# Antibody edits at the interface with KhpA

The starting design was an antibody Fv modelled against the RNA-binding protein KhpA.

Target sequence: MAEHKDKEFVETIVQAIVSHPEDVKVERTVDEMGVLLTLHINQADMGYVIGRQGQTARSIRTLLKIVGAKNNARVNLKIYEPEGSMRPPRREDRREDTDTSVVDDLKI

Starting design: VH: QVQLVQSGAEVKKPGASVKVSCKASGYTFTEYPMHWVRQAPGQGLEWMGYIDPEDGETKYNEKFRGKATMTSDTSASTAYMELSSLRSDDTAVYYCARGEYEDWVFFYWGQGTTVTVSS VL: DIVMTQSPSTLSASVGDRVTITCKASQDVLIALAWYQQKPGKAPKLLISDAKFLQSGVPSRFSGSGSGTEFTLTISSLQPDDFATYFCQQYLELPPTFGQGTKLEIK

The two are predicted to dock like this:
């Protein structure tokens, strides 16, 4: 019965884009920094949620901050990454971090 | 409680390099990227880049590409930033800072390391 | 890069005054704006994030407002501890960028 629009938003978005929506779980905690949503997903789906150069995760965060603000809450997202697991923002090959000289598919 | 403790002030000549350290405590070092921010005398703040201690991934502000090199030692919970080919306009205070991984609002700051480059 | 422009650059005020500092972004940053306070010889201290949310331990006389390209930091009744330099920062797009600062002085 507790209605947490921020948690429901993340669950809805992430479940829509992953291959294992049944494994999506969001833990919600509140501290002095505001609301923290900790997102757990199937490791095979990490790439879909993080996206290239982290762009998908950053977009979700941007939208989440707006959702939070409409409900007078500062909301942060943490994507849970088990130690030694698949690397979330693994760009396909990088000679260096953001080689933007000719092709700029690495931003920031 | 989170604490970021930086190495002491440095005085360098042009052309030298300097390596600033930032030792973290009070949290799991590998869970959060470490950011570096500079402040030239009488100037505002500039984000320089970050290192993710979990996998060593770095991202640099284009202004500092080739000038700064960010590394970390997870066994020592310490982040490093090396500045190469120092010039007088590299004189500044350099901060390490931490926020949430994808939220570049900085909740925790080191005390700052003054690097002075003079002939 | 998104350019953040603060005004005024320097502000002189007395204890008890209401002061307002503005920050303009060269592009829409939605609500992704923070305010920092910095005292001489000290690291910046985060006061406000997401345009309006006070950090824990920040006095309620501080408030933030705005969205899009124009933001304000207001101190409702200035205290001696509030004389410092204030910076805004956007974090919608990388690199995150800061305003040039507003120095708040006694008088």
């Amino acid at each position: 019965m507790a209605e947490h629009k921020d948690k429901e938003f993340v669950e809805t978005i992430v479940q829509a884009i992953v291959s294992h929506p049944e494994d999506v779980k969001v833990e919600r905690t509140v501290d002095e920094m505001g609301v923290l949503l900790t997102l757990h997903i199937n490791q095979a789906d990490m790439g879909y949620v993080i996206g290239r150069q982290g762009q998908t995760a950053r977009s979700i965060r941007t939208l989440l901050k707006i959702v939070g603000a409409k409900n007078n809450a500062r909301v942060n997202l943490k994507i849970y990454e088990p130690e030694g697991s698949m690397r979330p923002p693994r760009r396909e090959d990088r000679r260096e971090d953001t080689d933007t000289s000719v092709v700029d598919d690495l931003k920031i | 409680q989170v604490q970021l403790v930086q190495s002491g002030a440095e005085v360098k000549k042009p052309g030298a390099s300097v390596k600033v350290s930032c030792k973290a405590s009070g949290y799991t070092f590998t869970e959060y990227p470490m950011h570096w921010v500079r402040q030239a005398p009488g100037q505002g703040l500039e984000w320089m880049g970050y290192i993710d201690p979990e996998d060593g991934e770095t991202k640099y502000n284009e202004k500092f590409r080739g000038k700064a090199t960010m590394t970390s030692d997870t066994s020592a919970s310490t982040a490093y930033m090396e500045l190469s080919s120092l010039r007088s306009d590299d004189t500044a205070v350099y901060y390490c800072a931490r926020g949430e991984y994808e939220d570049w609002v900085f909740f925790y700051w080191g005390q700052g390391t003054t690097v002075t480059v003079s002939s | 890069d998104i350019v953040m422009t603060q005004s005024p650059s320097t502000l002189s005020a007395s204890v008890g005054d209401r002061v307002t500092i503005t920050c303009k972004a060269s592009q829409d940053v939605l609500i992704a704006l923070a305010w920092y306070q910095q005292k001489p010889g000290k690291a910046p201290k985060l006061l406000i994030s997401d345009a309006k949310f006070l950090q824990s331990g920040v006095p309620s006389r501080f408030s933030g407002s705005g969205s899009g390209t124009e933001f304000t930091l207001t101190i409702s009744s200035l205290q001696p501890d509030d004389f410092a330099t204030y910076f805004c920062q956007q974090y919608l797009e990388l690199p995150p960028t800061f305003g040039q600062g507003t120095k708040l002085e006694i008088k």

Residues are numbered sequentially along each chain. All structures, and every gain, loss or neutral result, were computed rather than measured.

The light chain made most of the initial contacts. Its Asp50 formed salt bridges with target Lys65 and Arg74, its Ser49 and Lys52 hydrogen-bonded to target Arg74 and Asn72 respectively, and its Phe53 lay against target Ala69, Asn72, Ala73 and Arg74. Light-chain Ile31 touched target Lys65 and Ile66, and light-chain Ser56 met target Glu32. Heavy-chain Phe107 rested on target Met33, while heavy-chain Glu57 paired with target Arg91.

## CDR-H2, CDR-H3 and CDR-L2

Due to heavy-chain E54K, the predicted interaction was reinforced. In CDR-H2, Glu54 had lacked a lasting contact, whereas Lys54 formed a salt bridge with target Glu81, despite lying near the like charge of target Arg87. The pose shifted, and heavy-chain Glu102 gained a salt bridge with target Arg61. The new pairs plausibly outweighed the repulsion. This variant became the reference, the best design so far and the base for further edits.

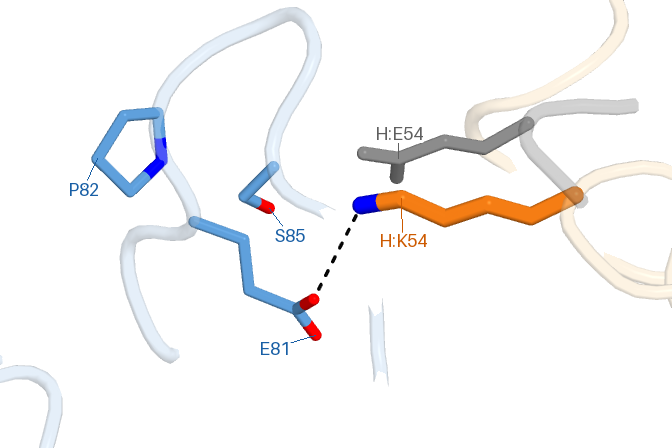
Heavy-chain E54K, with the old side chain in gray, the new one in orange, and target Glu81, Pro82 and Ser85 in blue. Here and below, any dashes link polar atoms that lie close in one sampled model; the discussion ignores those that don't recur across predictions.

With heavy-chain Y101M and E102D made together in CDR-H3, recognition of the target was expected to deteriorate. Tyr101 had contacted target Leu36 and Lys78, with a backbone hydrogen bond to Arg61; Met101 instead engaged target Met33 and Asn76. The acid at position 102 switched from target Arg61 to Lys65. In the shifted pose, heavy-chain Glu31 and Asp103 lost their salt bridges to target Lys78 and Lys65. This variant alone could not apportion the loss between its edits.

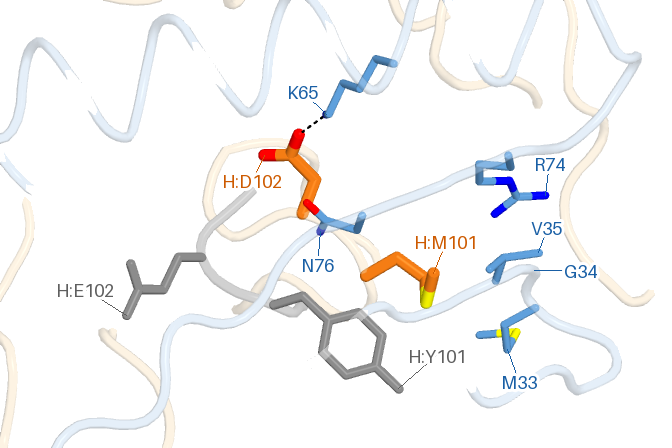
Heavy-chain Y101M and E102D near target Met33, Lys65, Arg74 and Asn76, with the old binder superposed on the new pose.

For the variant combining heavy-chain K54S and light-chain F53V, predicted affinity sank far below the reference. The edits removed the lysine that paired with target Glu81 and the CDR-L2 ring that covered target Ala69 and Asn72 through Arg74. Either loss could have mattered, but the variant could not be placed reliably on the target, so its contacts were unknown.

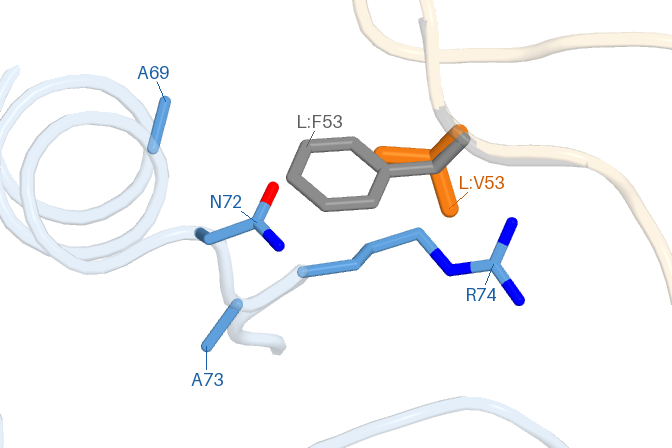
Light-chain F53V, overlaid on the earlier pose, beside target Ala69, Asn72, Ala73 and Arg74.

With the reference as the baseline, light-chain Q55A left computed affinity about level. The pose moved, but neither glutamine nor alanine at this CDR-L2 position held a persistent target contact, consistent with the neutral result. Gln55 was retained.

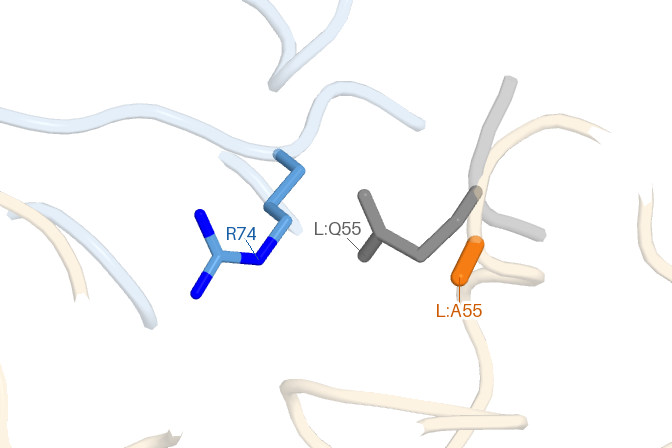
Light-chain Q55A with target Arg74.

Heavy-chain Y101N undermined the modelled interaction. Asn101 touched only target Asn76, giving up the tyrosine's contacts with target Leu36, Lys78 and Arg61. As the pose shifted, heavy-chain Glu31 again lost its salt bridge to target Lys78. A small polar amide probably could not replace a broad ring against the leucine and the lysine's hydrocarbon stem.

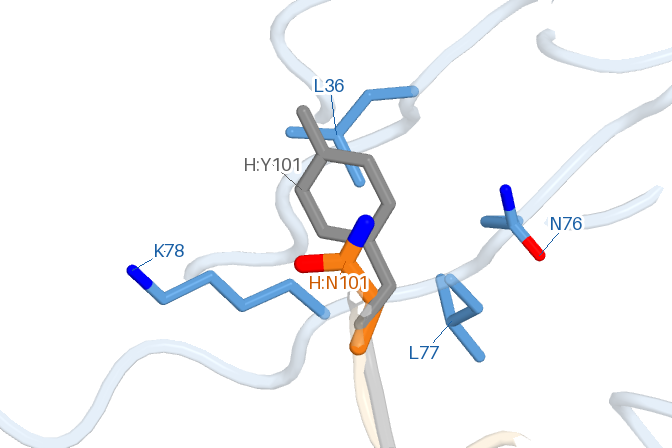
Heavy-chain Y101N beside target Leu36, Asn76, Leu77 and Lys78.

## Contacts around target Lys65 and Arg74

Once light-chain A32L was made, recognition was predicted to improve. Ala32 in CDR-L1 had made no consistent contact, but the longer leucine reached target Lys65 in an adjusted pose. It likely added nonpolar contact along the carbon chain of this helix residue. The edit was carried forward into the new reference.

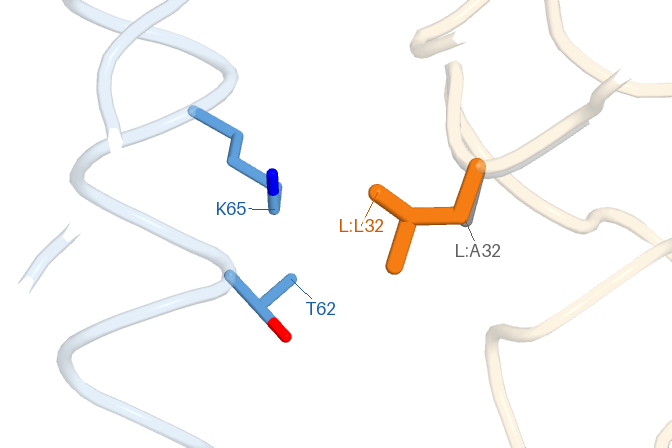
Light-chain A32L with target Thr62 and Lys65.

The computed affinity of the heavy-chain Y101H and F107Y variant stayed roughly level with the reference. His101 kept contact with target Leu36 and Asn76, left Lys78, reached Met33 and hydrogen-bonded to Asp31. Tyr107 retained target Met33 but not Arg74.

Elsewhere, heavy-chain Asp103 lost its salt bridges to target Lys65 and Arg74, and heavy-chain Trp104 left target Arg58. In apparent compensation, heavy-chain Glu102 paired with Lys65, and light-chain Phe53 and Leu54 gained backbone hydrogen bonds to Arg74. Neither edit was kept.

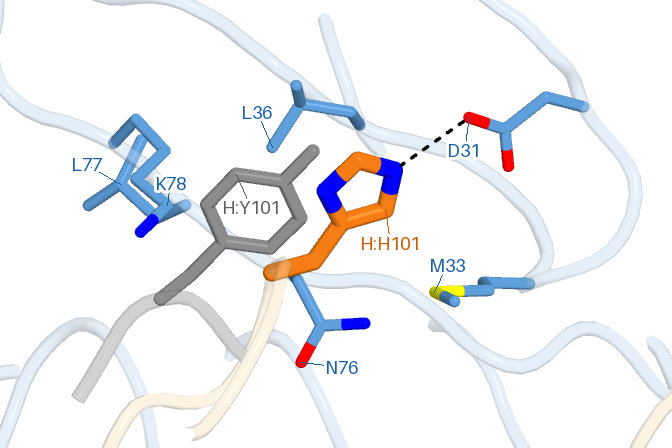
Heavy-chain Y101H among target Asp31, Met33, Leu36, Asn76 and Lys78.

Relative to the reference, light-chain S49Y lowered predicted affinity. This framework serine had both touched and hydrogen-bonded to target Arg74. Tyrosine still touched the arginine but lost the bond, and neighbouring light-chain Asp50 no longer lay against it. The bulky ring may have crowded the site.

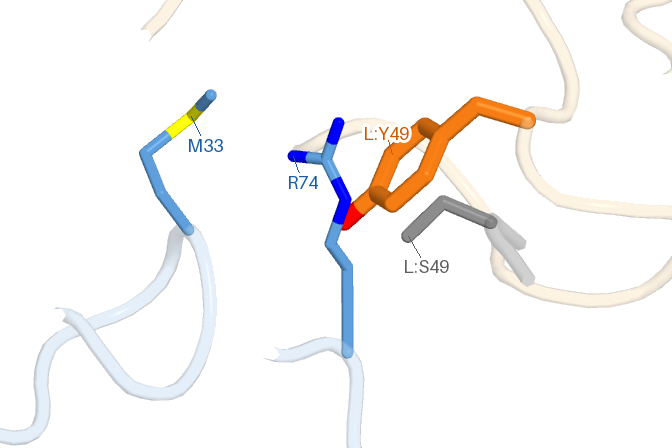
Light-chain S49Y beside target Met33 and Arg74.

Heavy-chain E102D on its own left the modelled interaction essentially undisturbed. The shorter acid gave up packing against target Arg61 but preserved their salt bridge, suggesting that charge mattered more than length. It also pointed to Y101M as the likelier cause of the earlier paired loss, although the reference had since changed. Glu102 was retained.

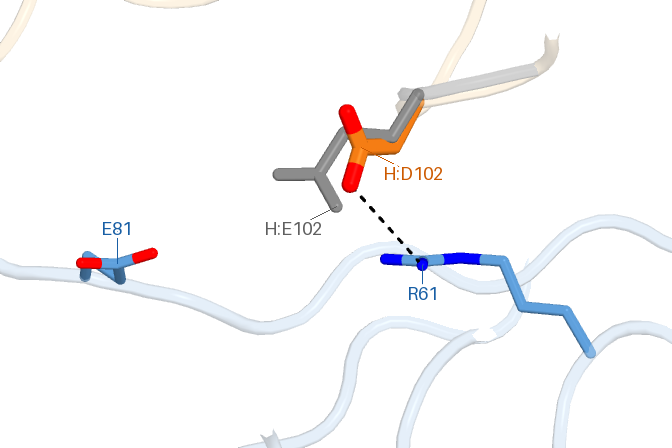
Heavy-chain E102D with target Arg61 and Glu81.

With light-chain S49G, recognition was expected to continue largely unaltered. Glycine only grazed target Arg74, with no hydrogen bond. Heavy-chain Tyr101 also left target Leu36, and light-chain Lys52 lost its bond to the backbone of target Ala69. However, heavy-chain Phe107 and Tyr108 and light-chain Gln55 all gained contacts with target Glu32, perhaps offsetting those losses. Position 49 thus seemed to tolerate lost hydrogen bonding better than added bulk. The reference kept serine.

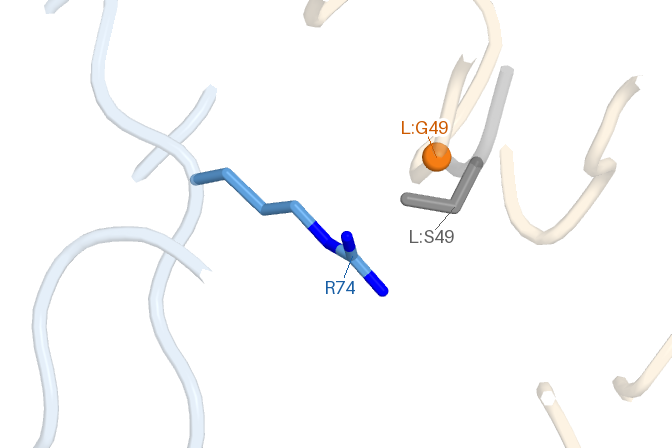
Light-chain S49G next to target Arg74.

The heavy-chain D103R variant's predicted affinity fell far below the reference, and no dependable pose emerged. Asp103 in CDR-H3 had formed salt bridges with target Lys65 and Arg74. Because an earlier variant had lost both without a net penalty, placing a large positive side chain beside two basic residues was the more plausible problem.

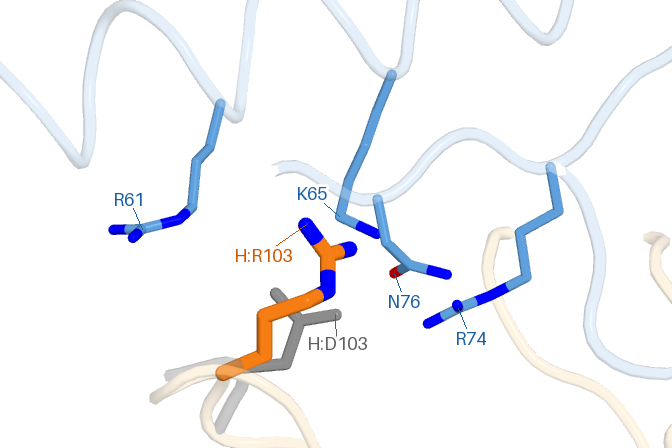
Heavy-chain D103R, overlaid on the earlier pose, near target Arg61, Lys65, Arg74 and Asn76.

## CDR-H3 and its neighbouring loops

Against the reference, heavy-chain W104Y kept computed affinity near baseline. Trp104 had rested on target Arg58, whereas tyrosine found no stable partner. In the shifted pose, heavy-chain Asp103 lost both salt bridges and heavy-chain Phe107 left target Met33. New contacts may have balanced this: heavy-chain Glu102 paired with target Lys65, while light-chain Leu32 and Leu94 reached target Thr62 and Arg58, respectively. The edit was not adopted.

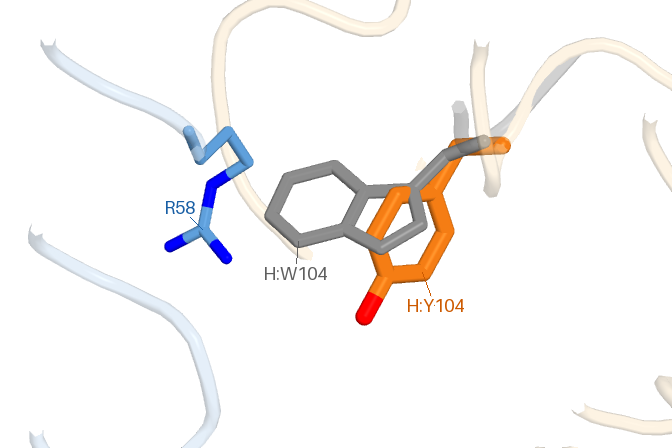
Heavy-chain W104Y near target Arg58, with the old binder superposed on the new pose.

Due to heavy-chain Y32F and E100Y together, the predicted interaction was strengthened. Position 32 in CDR-H1 had no regular target contact before or after. In CDR-H3, Glu100 had touched only target Met33; Tyr100 also lay against target Asn76 and hydrogen-bonded to target Asp31. Heavy-chain Tyr108 joined the packing around Met33. Replacing an acid near Asp31 with a ring bearing a hydrogen-bond donor offered a reasonable explanation, though neither edit was tested alone. Both entered the reference.

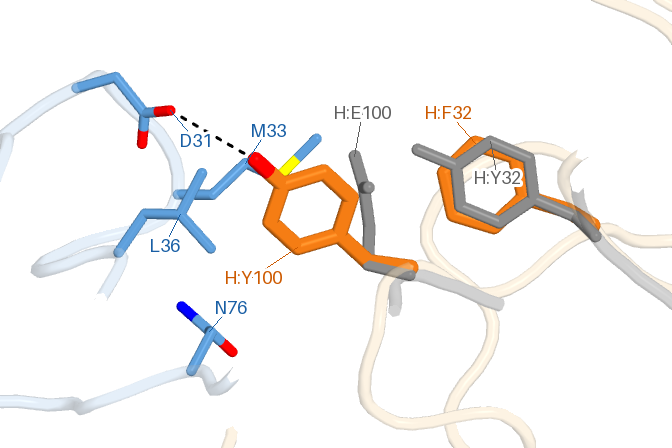
Heavy-chain E100Y and Y32F with target Asp31, Met33, Leu36 and Asn76.

When light-chain E93T was made, modelled recognition remained much the same. Neither residue at this CDR-L3 position engaged the target steadily, and the loss of packing between light-chain Lys52 and target Ala69 had no evident cost. Glu93 was retained.

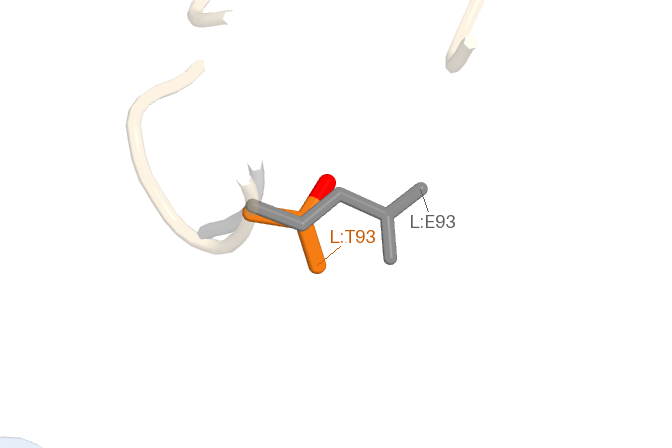
Light-chain E93T, with no target residue close enough to draw.

The expected affinity of the variant carrying heavy-chain Y100P and light-chain L32E sank below the reference. Pro100 kept contact with target Met33 but lost Asp31 and Asn76. Glu32 lay against target Lys65, as leucine had, without forming a salt bridge. Heavy-chain Tyr108 moved from target Met33 to target Glu32, heavy-chain Tyr101 left target Leu36, and light-chain Asp50 lost packing against Lys65. The missing aromatic ring, proline's backbone constraint or the more polar light-chain residue could each have contributed.

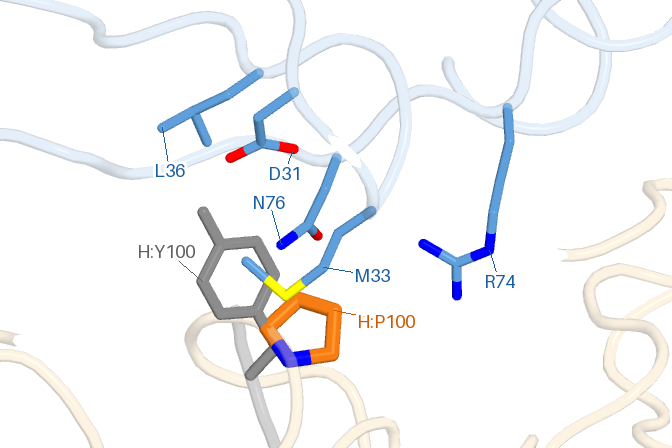
Heavy-chain Y100P among target Asp31, Met33, Leu36, Arg74 and Asn76.

## The interface as a whole

The best design combined heavy-chain Y32F, E54K and E100Y with light-chain A32L. It was predicted to bind far better than the starting design, with a confidently modelled interface.

Final design: VH: QVQLVQSGAEVKKPGASVKVSCKASGYTFTEFPMHWVRQAPGQGLEWMGYIDPKDGETKYNEKFRGKATMTSDTSASTAYMELSSLRSDDTAVYYCARGYYEDWVFFYWGQGTTVTVSS VL: DIVMTQSPSTLSASVGDRVTITCKASQDVLILLAWYQQKPGKAPKLLISDAKFLQSGVPSRFSGSGSGTEFTLTISSLQPDDFATYFCQQYLELPPTFGQGTKLEIK

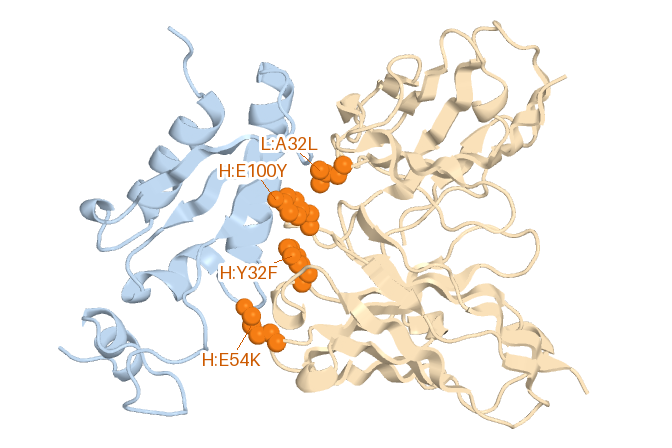
The final complex, with the target in pale blue, the binder in pale orange and side chains that differ from the start as orange spheres.

The predictions favored aromatic CDR-H3 residues over the target's strands and adjoining loop: heavy-chain Tyr100, Phe107 and Tyr108 around target Met33, with Tyr100 bonding to target Asp31, and heavy-chain Tyr101 across target Leu36, Leu77 and Lys78. Light-chain Phe53 supplied another ring, between target Ala69 and Arg74.

The target's basic residues were best met by acids and nonpolar packing together. Target Lys65 paired with heavy-chain Glu102 and light-chain Asp50 while touching light-chain Ile31 and Leu32. Target Lys78 paired with heavy-chain Glu31, and target Arg74 hydrogen-bonded to light-chain Ser49 and Gln55. Lysine was favored over glutamate at heavy-chain 54, although its salt bridge was not among the final contacts.

The predictions disfavored arginine at heavy-chain 103, a bulky ring at light-chain 49 and the non-aromatic replacements tried at heavy-chain 101. They also argued against jointly shrinking heavy-chain Lys54 and light-chain Phe53, or combining proline at heavy-chain 100 with an acid at light-chain 32.